# Designing a nanobody against BolA: a greasy helix face, scattered charges and a loop of bare backbone

The target is the cell division protein BolA from Francisellaceae, and the site on it asks a binder to do several things at once. One helix offers small and greasy residues (A7, L15, V18) interleaved with charged ones (D8, K11, K17). Next to it, a loop through P20, Q21 and A22 exposes backbone that wants hydrogen-bonding partners, and a strand presents E25 and the backbone of V26. A good binder has to bury the grease without stranding the polar groups beside it.

Target sequence: MDSTTVADQIKTQILSKVEPQAIIEVIDETHKHVKHKSYTQGKYYFVLNINSQKLSTITKIQSHKQIFKAVEDLMPYIHALSIKIKPE

The binder is a nanobody, a single antibody domain that reaches its target mainly through three loops, CDR1 to CDR3. Its residues are numbered sequentially along the chain.

Starting binder sequence: QVQLVESGGGSVQAGGSLRLSCAASGVTSRLVNMGWFRQAPGKQREFVAAIVVINGNTYYADSVKGRFTITRDNAKNTMYLQMDSLKPEDTAVYYCNANVIYSATEQKKYWGQGTQVTVSS

A model of the two together, with the target as the first chain:
Amino acid sequence: MDSTTVADQIKTQILSKVEPQAIIEVIDETHKHVKHKSYTQGKYYFVLNINSQKLSTITKIQSHKQIFKAVEDLMPYIHALSIKIKPE
Amino acid sequence: QVQLVESGGGSVQAGGSLRLSCAASGVTSRLVNMGWFRQAPGKQREFVAAIVVINGNTYYADSVKGRFTITRDNAKNTMYLQMDSLKPEDTAVYYCNANVIYSATEQKKYWGQGTQVTVSS
């Protein structure tokens, strides 16, 4: 599954399972990591920028737990997921 | 252009019921969810309810749980809000919204014009 499709599915799962009112941007940064020893083709490095008042009012541990649960079926395609949450 | 048109607002006595409708047109990409917000005079717009298109999951503000029910007609791209046991505190302009995904990096929220709900004691 290519990175564009994985990124779309990450966005869709979070909006469907965690916070329907969020604004989400999924950025593929895999190109910054292709020379790393741990690099694996077909596994991607994503930055997840989330604007959500609801998620900003809970702890990072709670928000990350909800997000990782929502995308757990996509984890075989994800090498790293950097999550940044801001209020609206 | 995505357009959302609300209808069904009006005036009722406390304890009464109203049913709001929101018709969506011009949706050419993935509609992920639709929802309702409300704004009373002098207050910030607040979340009321949302429904996710692909799985039907619903979300409600604590203040309306058990009294309001959100549903959606997939065939018509129309969302409804059944409002029962209405209270004067529910008096507000109710706005529907829709969340549309265009790409991993592009998402837009669309808003309707609003419909007035007035609940008299």

In the starting model, the binder's R30 formed a salt bridge with the target's D8, and its I101 sat against K11 and L15. N33, Y59 and N99 used their side chains to hydrogen-bond the target's backbone around the loop, while A104 paired backbone to backbone with V26. Every structure and every outcome described here was computed; none was measured in a laboratory.

## N97G + S103T

Two CDR3 mutations came first, N97G and S103T. It would seem that together they left predicted affinity for the target lower. In the starting design N97 only grazed Q21, while the backbone of S103 hydrogen-bonded to the target's K11. The model could not place either new residue dependably, so the contacts don't explain the drop or divide the blame. The starting design remained the working design.

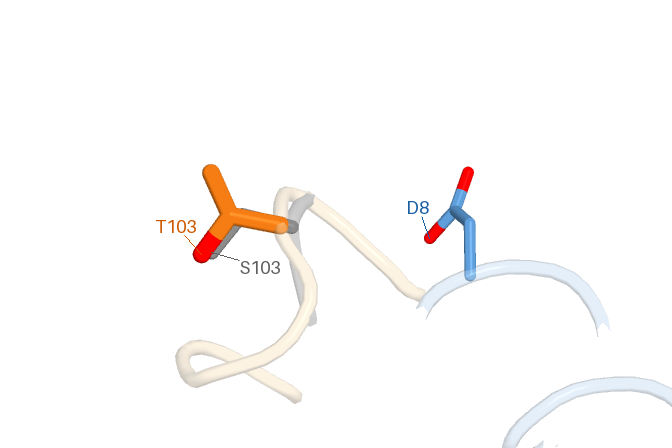
Close-up of S103T near the target's D8, with the old side chain in gray, the new one in orange and the target in blue. Each close-up shows one of several predicted models, with close polar atoms joined by dashes; the text goes by what most predictions agree on, which may be fewer bonds.

## Y59W + A104V

This variant changed CDR2 and CDR3 together, through Y59W and A104V. With both in place, predicted binding improved. Y59 had hydrogen-bonded the backbone of S16 and K17 and rested on P20; W59 gave up those hydrogen bonds for contact with K17, V18 and P20. V104 touched A7 and D8 and kept the backbone links to K11 and V26. The likely reason is more buried nonpolar surface, though the pair can't be separated. W59 and V104 both entered the working design.

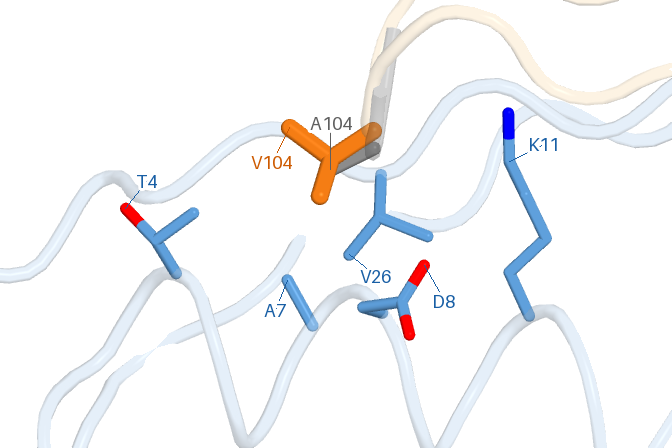
Close-up of A104V among the target's A7, D8, K11 and V26.

## V32N

The next mutation, V32N in CDR1, stood alone. From what the model says, it likely enhanced binding. V32 had only brushed the target's L15, whereas N32 made a firmer contact with the same residue. Swapping a greasy side chain for a polar one beside a leucine is not an obvious gain, and the contacts show the closer fit without accounting for it. N32 joined the working design.

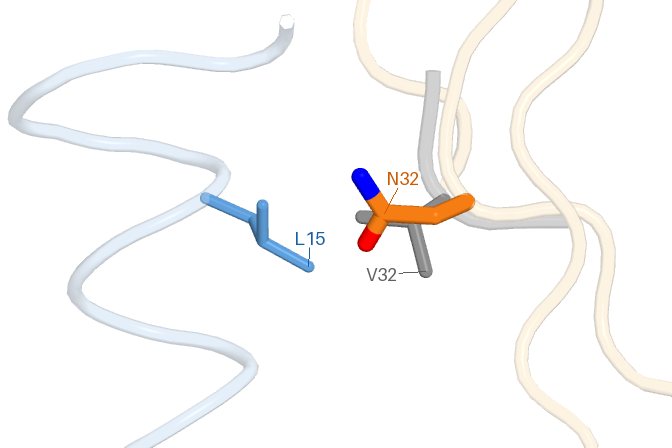
Close-up of V32N beside the target's L15.

## N55D + W59Y

Here N55D was paired with W59Y, which restored the original tyrosine. It would seem that the two left predicted affinity about where it was. D55 hydrogen-bonded to the target's S16, which N55 had barely met, and the nearby N57 gained a bond to S16 too. Y59 recovered its hydrogen bonds to the backbone of S16 and K17 but lost the contacts with K17 and V18. New polar contacts may have offset lost nonpolar ones. The working design kept N55 and W59.

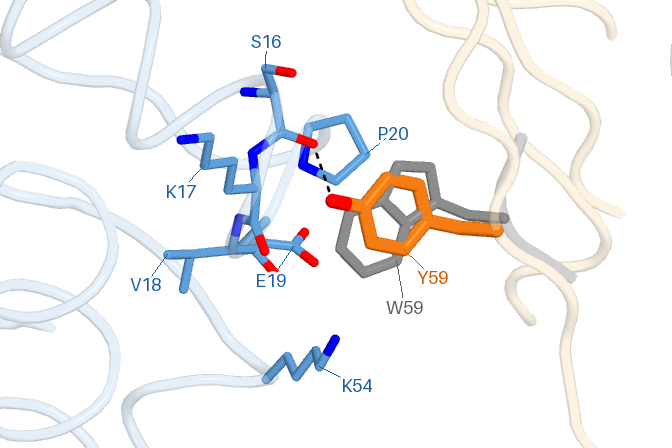
Close-up of W59Y near the target's S16, K17, V18 and P20.

## W59F + N99L

This variant combined W59F in CDR2 with N99L in CDR3. With the two together, predicted binding weakened greatly. F59 still covered K17, V18 and P20, and reached S16 as well. N99, however, had hydrogen-bonded the backbone of P20 and A22, and L99 turned to L15 instead. Q107 also lost its bond to the backbone of A22. Leucine's side chain cannot hydrogen-bond, so unsatisfied loop backbone is a plausible cause, though the double change leaves this unproven. Neither mutation was kept.

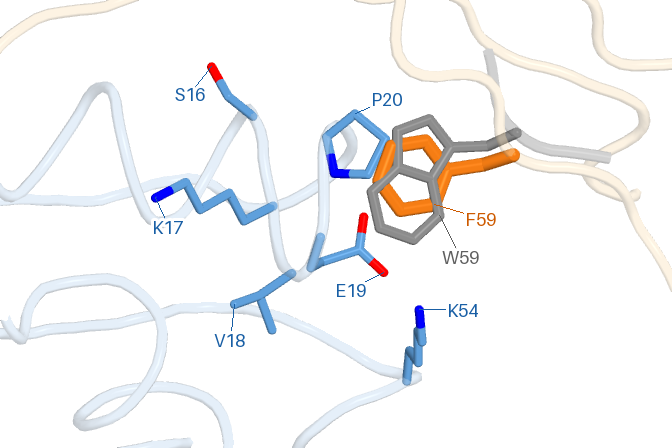
Close-up of W59F near the target's S16, K17, V18 and P20.

## W59Y + V104Q

Tyrosine returned at position 59, this time beside V104Q. From what the model says, the combination likely diminished binding by a large margin. Y59 bonded to the backbone of S16 and rested on P20, without W59's contacts to K17 and V18. Q104 gained a side-chain hydrogen bond to the backbone of V26 and held its other backbone links, but no longer packed against D8. One extra hydrogen bond evidently did not compensate, perhaps because a polar side chain was being buried beside A7. The working design stood.

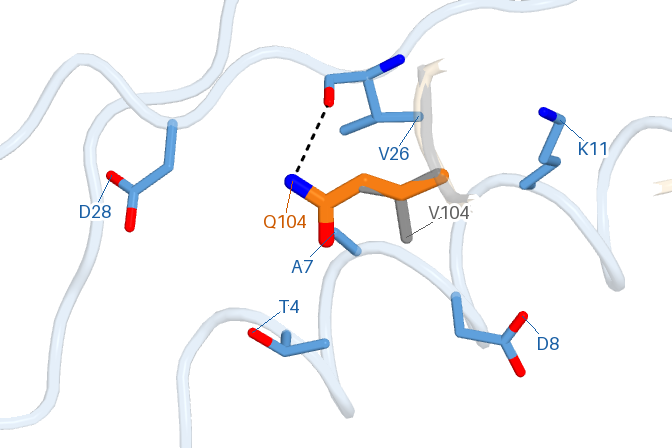
Close-up of V104Q among the target's A7, D8, K11 and V26.

## R30Y + A50I

R30Y in CDR1 was joined by A50I in CDR2. It would seem that the pair left predicted affinity much lower. R30 had held a salt bridge with the target's D8 and a hydrogen bond to T12; Y30 merely skimmed T12. I50 made fuller contact with P20 and Q21 than A50 had, yet K109 lost its packing on Q21. Tyrosine carries no positive charge to answer D8, which probably contributed. Both positions stayed as they were.

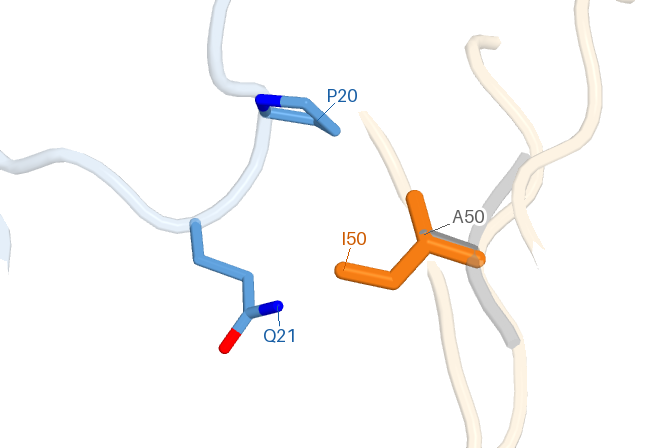
Close-up of A50I near the target's P20 and Q21.

## N32T

N32T tested another small polar side chain at position 32, on its own. With this mutation, predicted binding weakened. N32 had rested firmly against the target's L15, and T32 hardly reached it. R30 also lost its hydrogen bond to T12, although its salt bridge with D8 was not listed among the losses. Threonine is polar too, so polarity alone can't be what favored asparagine here. N32 stayed.

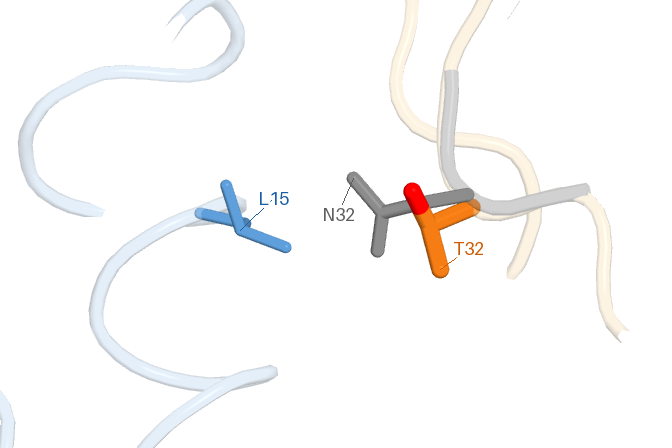
Close-up of N32T beside the target's L15.

## E106Y

E106Y exchanged a charged CDR3 side chain for a large aromatic one. From what the model says, it likely had no real effect on binding. E106 had only a marginal contact with the target's K11, and Y106 had much the same. A residue this peripheral probably has little to gain or lose, whatever its chemistry. With no clear gain, E106 was retained.

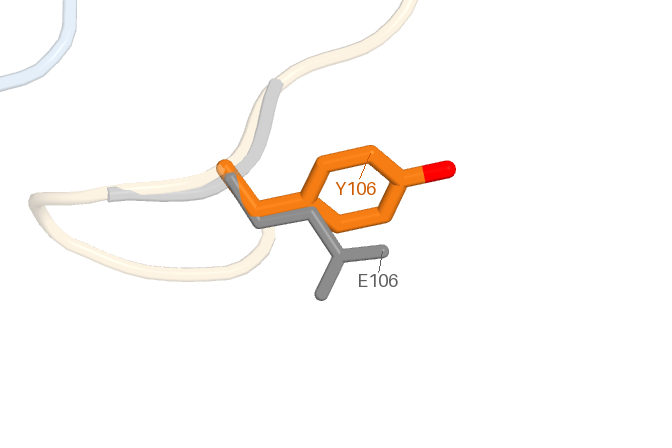
Close-up of E106Y, with no target residue near enough to be drawn.

## N32Y + V104Y

Two tyrosines went in together, N32Y in CDR1 and V104Y in CDR3. It would seem that they left predicted affinity far lower. The residues they replaced had touched L15 in one case and A7 and D8 in the other, with V104's backbone also tied to K11 and V26. Neither tyrosine settled into a trustworthy position. Their bulk may have been hard to fit, but the model doesn't show which one mattered. The working design was unchanged.

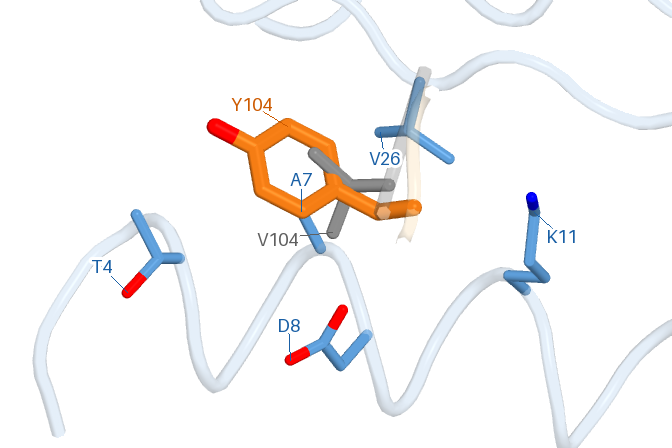
Close-up of V104Y among the target's A7, D8, K11 and V26.

## W59Y + N99H

W59Y appeared again, now with N99H. With this pair, predicted binding weakened greatly. W59 had covered K17, V18 and P20, and N99 had hydrogen-bonded the backbone of P20 and A22. The placement of both replacements was too uncertain to interpret, so the contacts offer no explanation. Tyrosine at 59 had been tolerated alongside D55, which makes H99 a suspect but not a proven culprit. W59 and N99 remained.

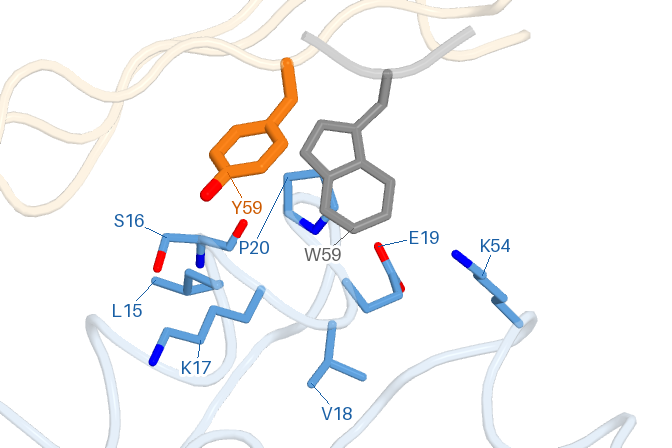
Close-up of W59Y near the target's K17, V18 and P20.

## R30G + V52L

R30G removed a whole side chain from CDR1, while V52L enlarged one in CDR2. From what the model says, the two likely diminished binding severely. R30 had bridged to the target's D8 and bonded to T12, and V52 had packed on S16. The variant's pose was unreliable at both sites. Still, glycine has no side chain with which to form a salt bridge, so losing R30's charge is a reasonable partial explanation. Neither mutation was carried forward.

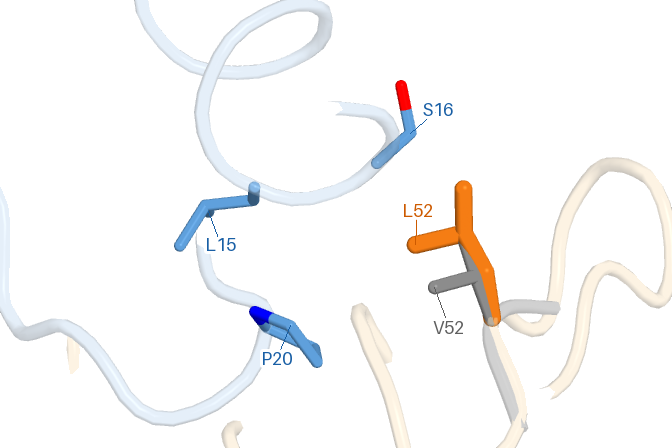
Close-up of V52L, laid onto the earlier design's pose, near the target's L15, S16 and P20.

## I101H

I101H put a polar ring where a greasy side chain had been. It would seem that this single mutation left predicted affinity lower. I101 had packed on both K11 and L15. H101 stayed with K11, adding a hydrogen bond, but let go of L15. Elsewhere, R30, N57 and N99 lost hydrogen bonds to T12, S16 and P20 respectively. Losing nonpolar contact with the leucine probably hurt, and the disturbance spread beyond it. I101 was kept.

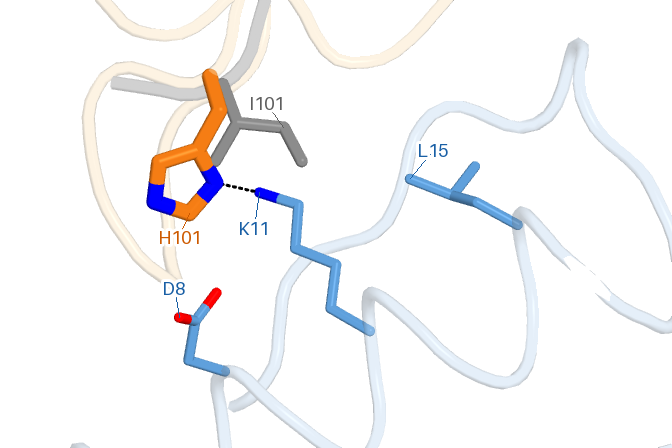
Close-up of I101H near the target's D8, K11 and L15.

## S103E + V104I

Neighboring CDR3 residues changed here, through S103E and V104I. With both, predicted binding weakened greatly. The backbone of S103 had hydrogen-bonded to K11, but E103 held no steady contact. I104 reached T4 as well as A7 and D8, yet its backbone pairing with V26 disappeared. N99 lost its bond to the backbone of A22, and T105 came away from E25. Extra greasy contact apparently didn't repay the lost hydrogen bonds. S103 and V104 stayed.

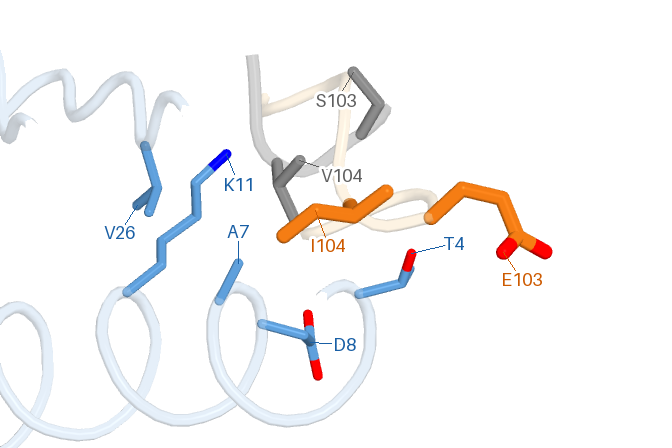
Close-up of S103E and V104I among the target's T4, A7, D8, K11 and V26.

## V52A + T105P

V52A trimmed CDR2 while T105P put a proline into CDR3. From what the model says, the pair likely diminished binding by a wide margin. A52 still met S16, and N32 and N55 gained hydrogen bonds there. But P105 left E25 for D8 and K11, S103's backbone lost its bond to K11, and V104 lost A7. Proline's rigid ring may have reshaped the loop, though V52A could have contributed. The working design held.

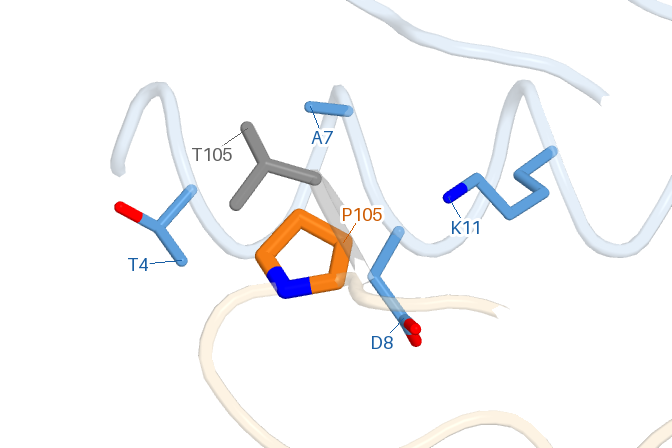
Close-up of T105P near the target's A7, D8 and K11, with the old binder laid onto the new pose.

## N33D + N99E

Both mutations, N33D and N99E, turned an asparagine into its acidic counterpart or a longer acid. It would seem that together they left predicted affinity much lower. Each asparagine side chain had hydrogen-bonded to the loop's backbone, N33 at P20 and N99 at P20 and A22. The model gave no firm position for either acid. Two added negative charges may suit this loop poorly, but that is only an inference. Both asparagines remained.

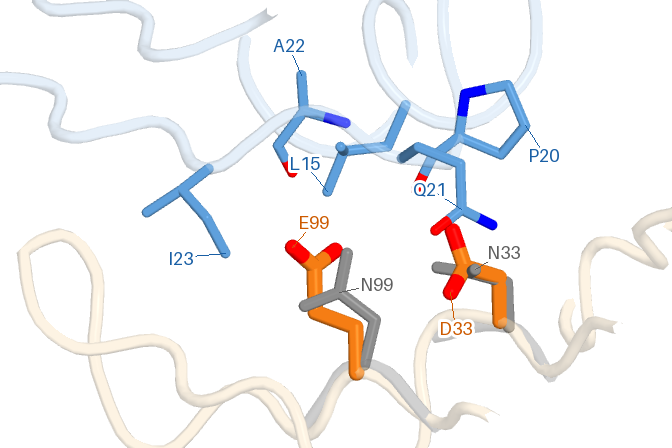
Close-up of N33D and N99E, laid onto the earlier design's pose, near the target's P20, Q21 and A22.

## N32V + W59F

N32V restored the original valine, and W59F came with it. With the two combined, predicted binding weakened. V32 packed on L15 just as N32 had, so that contact does not explain the result. F59 kept K17 and P20 but lost V18. Phenylalanine is smaller than tryptophan and covers less surface, which may account for part of the loss. N32 and W59 were retained.

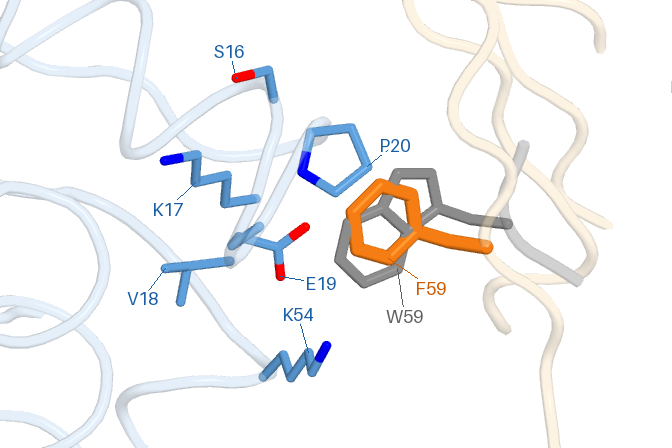
Close-up of W59F near the target's K17, V18 and P20.

## T105S

T105S removed a single methyl group from CDR3. From what the model says, it likely diminished binding. Both T105 and S105 packed on the target's E25, and no other contact was seen to change. The lost methyl leaves slightly less surface to bury, but the contact picture alone does not explain the result. T105 stayed.

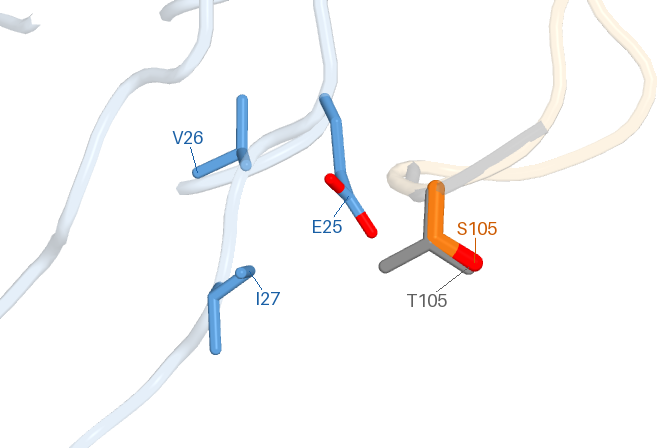
Close-up of T105S near the target's E25 and V26.

## N33S + N57S

Two asparagines became serines, N33S in CDR1 and N57S in CDR2. It would seem that the pair left predicted affinity higher. S33 kept the hydrogen bond to the backbone of P20 but not the packing on it, and V52 came to rest on P20 instead. N57 had bonded to the backbone of S16, which S57 barely met, and K109 lost its packing on Q21. The smaller serines may have let V52 settle closer, though neither can be credited alone. Both entered the working design.

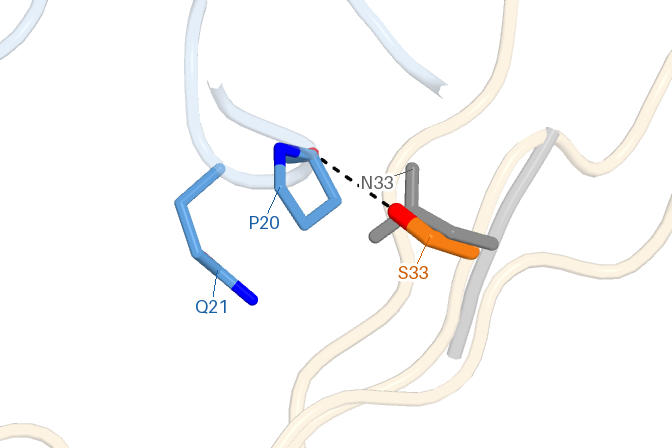
Close-up of N33S near the target's P20 and Q21.

## The resulting design

The best design overall carried V32N, N33S, N57S, Y59W and A104V, and its predicted binding was far better than the starting design's.

Final binder sequence: QVQLVESGGGSVQAGGSLRLSCAASGVTSRLNSMGWFRQAPGKQREFVAAIVVINGSTWYADSVKGRFTITRDNAKNTMYLQMDSLKPEDTAVYYCNANVIYSVTEQKKYWGQGTQVTVSS

Its interface was modelled with confidence. R30 still bridged to D8, W59 covered K17, V18 and P20, and N99 held the backbone of P20 and A22. K109 now formed a salt bridge with the target's E88, and Q107 bonded to K11.

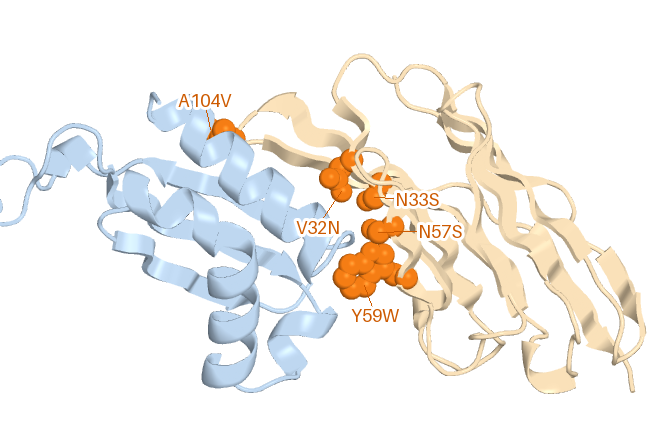
The whole final complex, with the target in pale blue, the binder in pale orange and the changed side chains as orange spheres.

## What this target wants from a binder

The predictions favor a greasy core with polar edges. At 101, isoleucine against K11 and L15 was preferred to histidine. At 104, valine did best: glutamine, tyrosine and isoleucine all came with large losses, though always beside another mutation. At 59, a broad aromatic looks useful. Tryptophan is the leading choice, but it was never tested alone, and tyrosine held level in one pairing.

Around the P20 to A22 loop, the predictions favor small or medium polar side chains that can hydrogen-bond to backbone. Serine worked at 33 in company with S57, and asparagine at 99 outlasted leucine, histidine and glutamate, each tried in a pair. A positive charge at 30, facing D8, also seems worth keeping, since both variants without it fared far worse.

Position 32 favors asparagine over valine and threonine, for reasons the contacts leave open. Threonine at 105 was better than serine. The backbone bonds near 103 and 104 deserve protection, so proline, added acids and oversized side chains in that stretch are best approached with caution. Position 106 appears free to vary.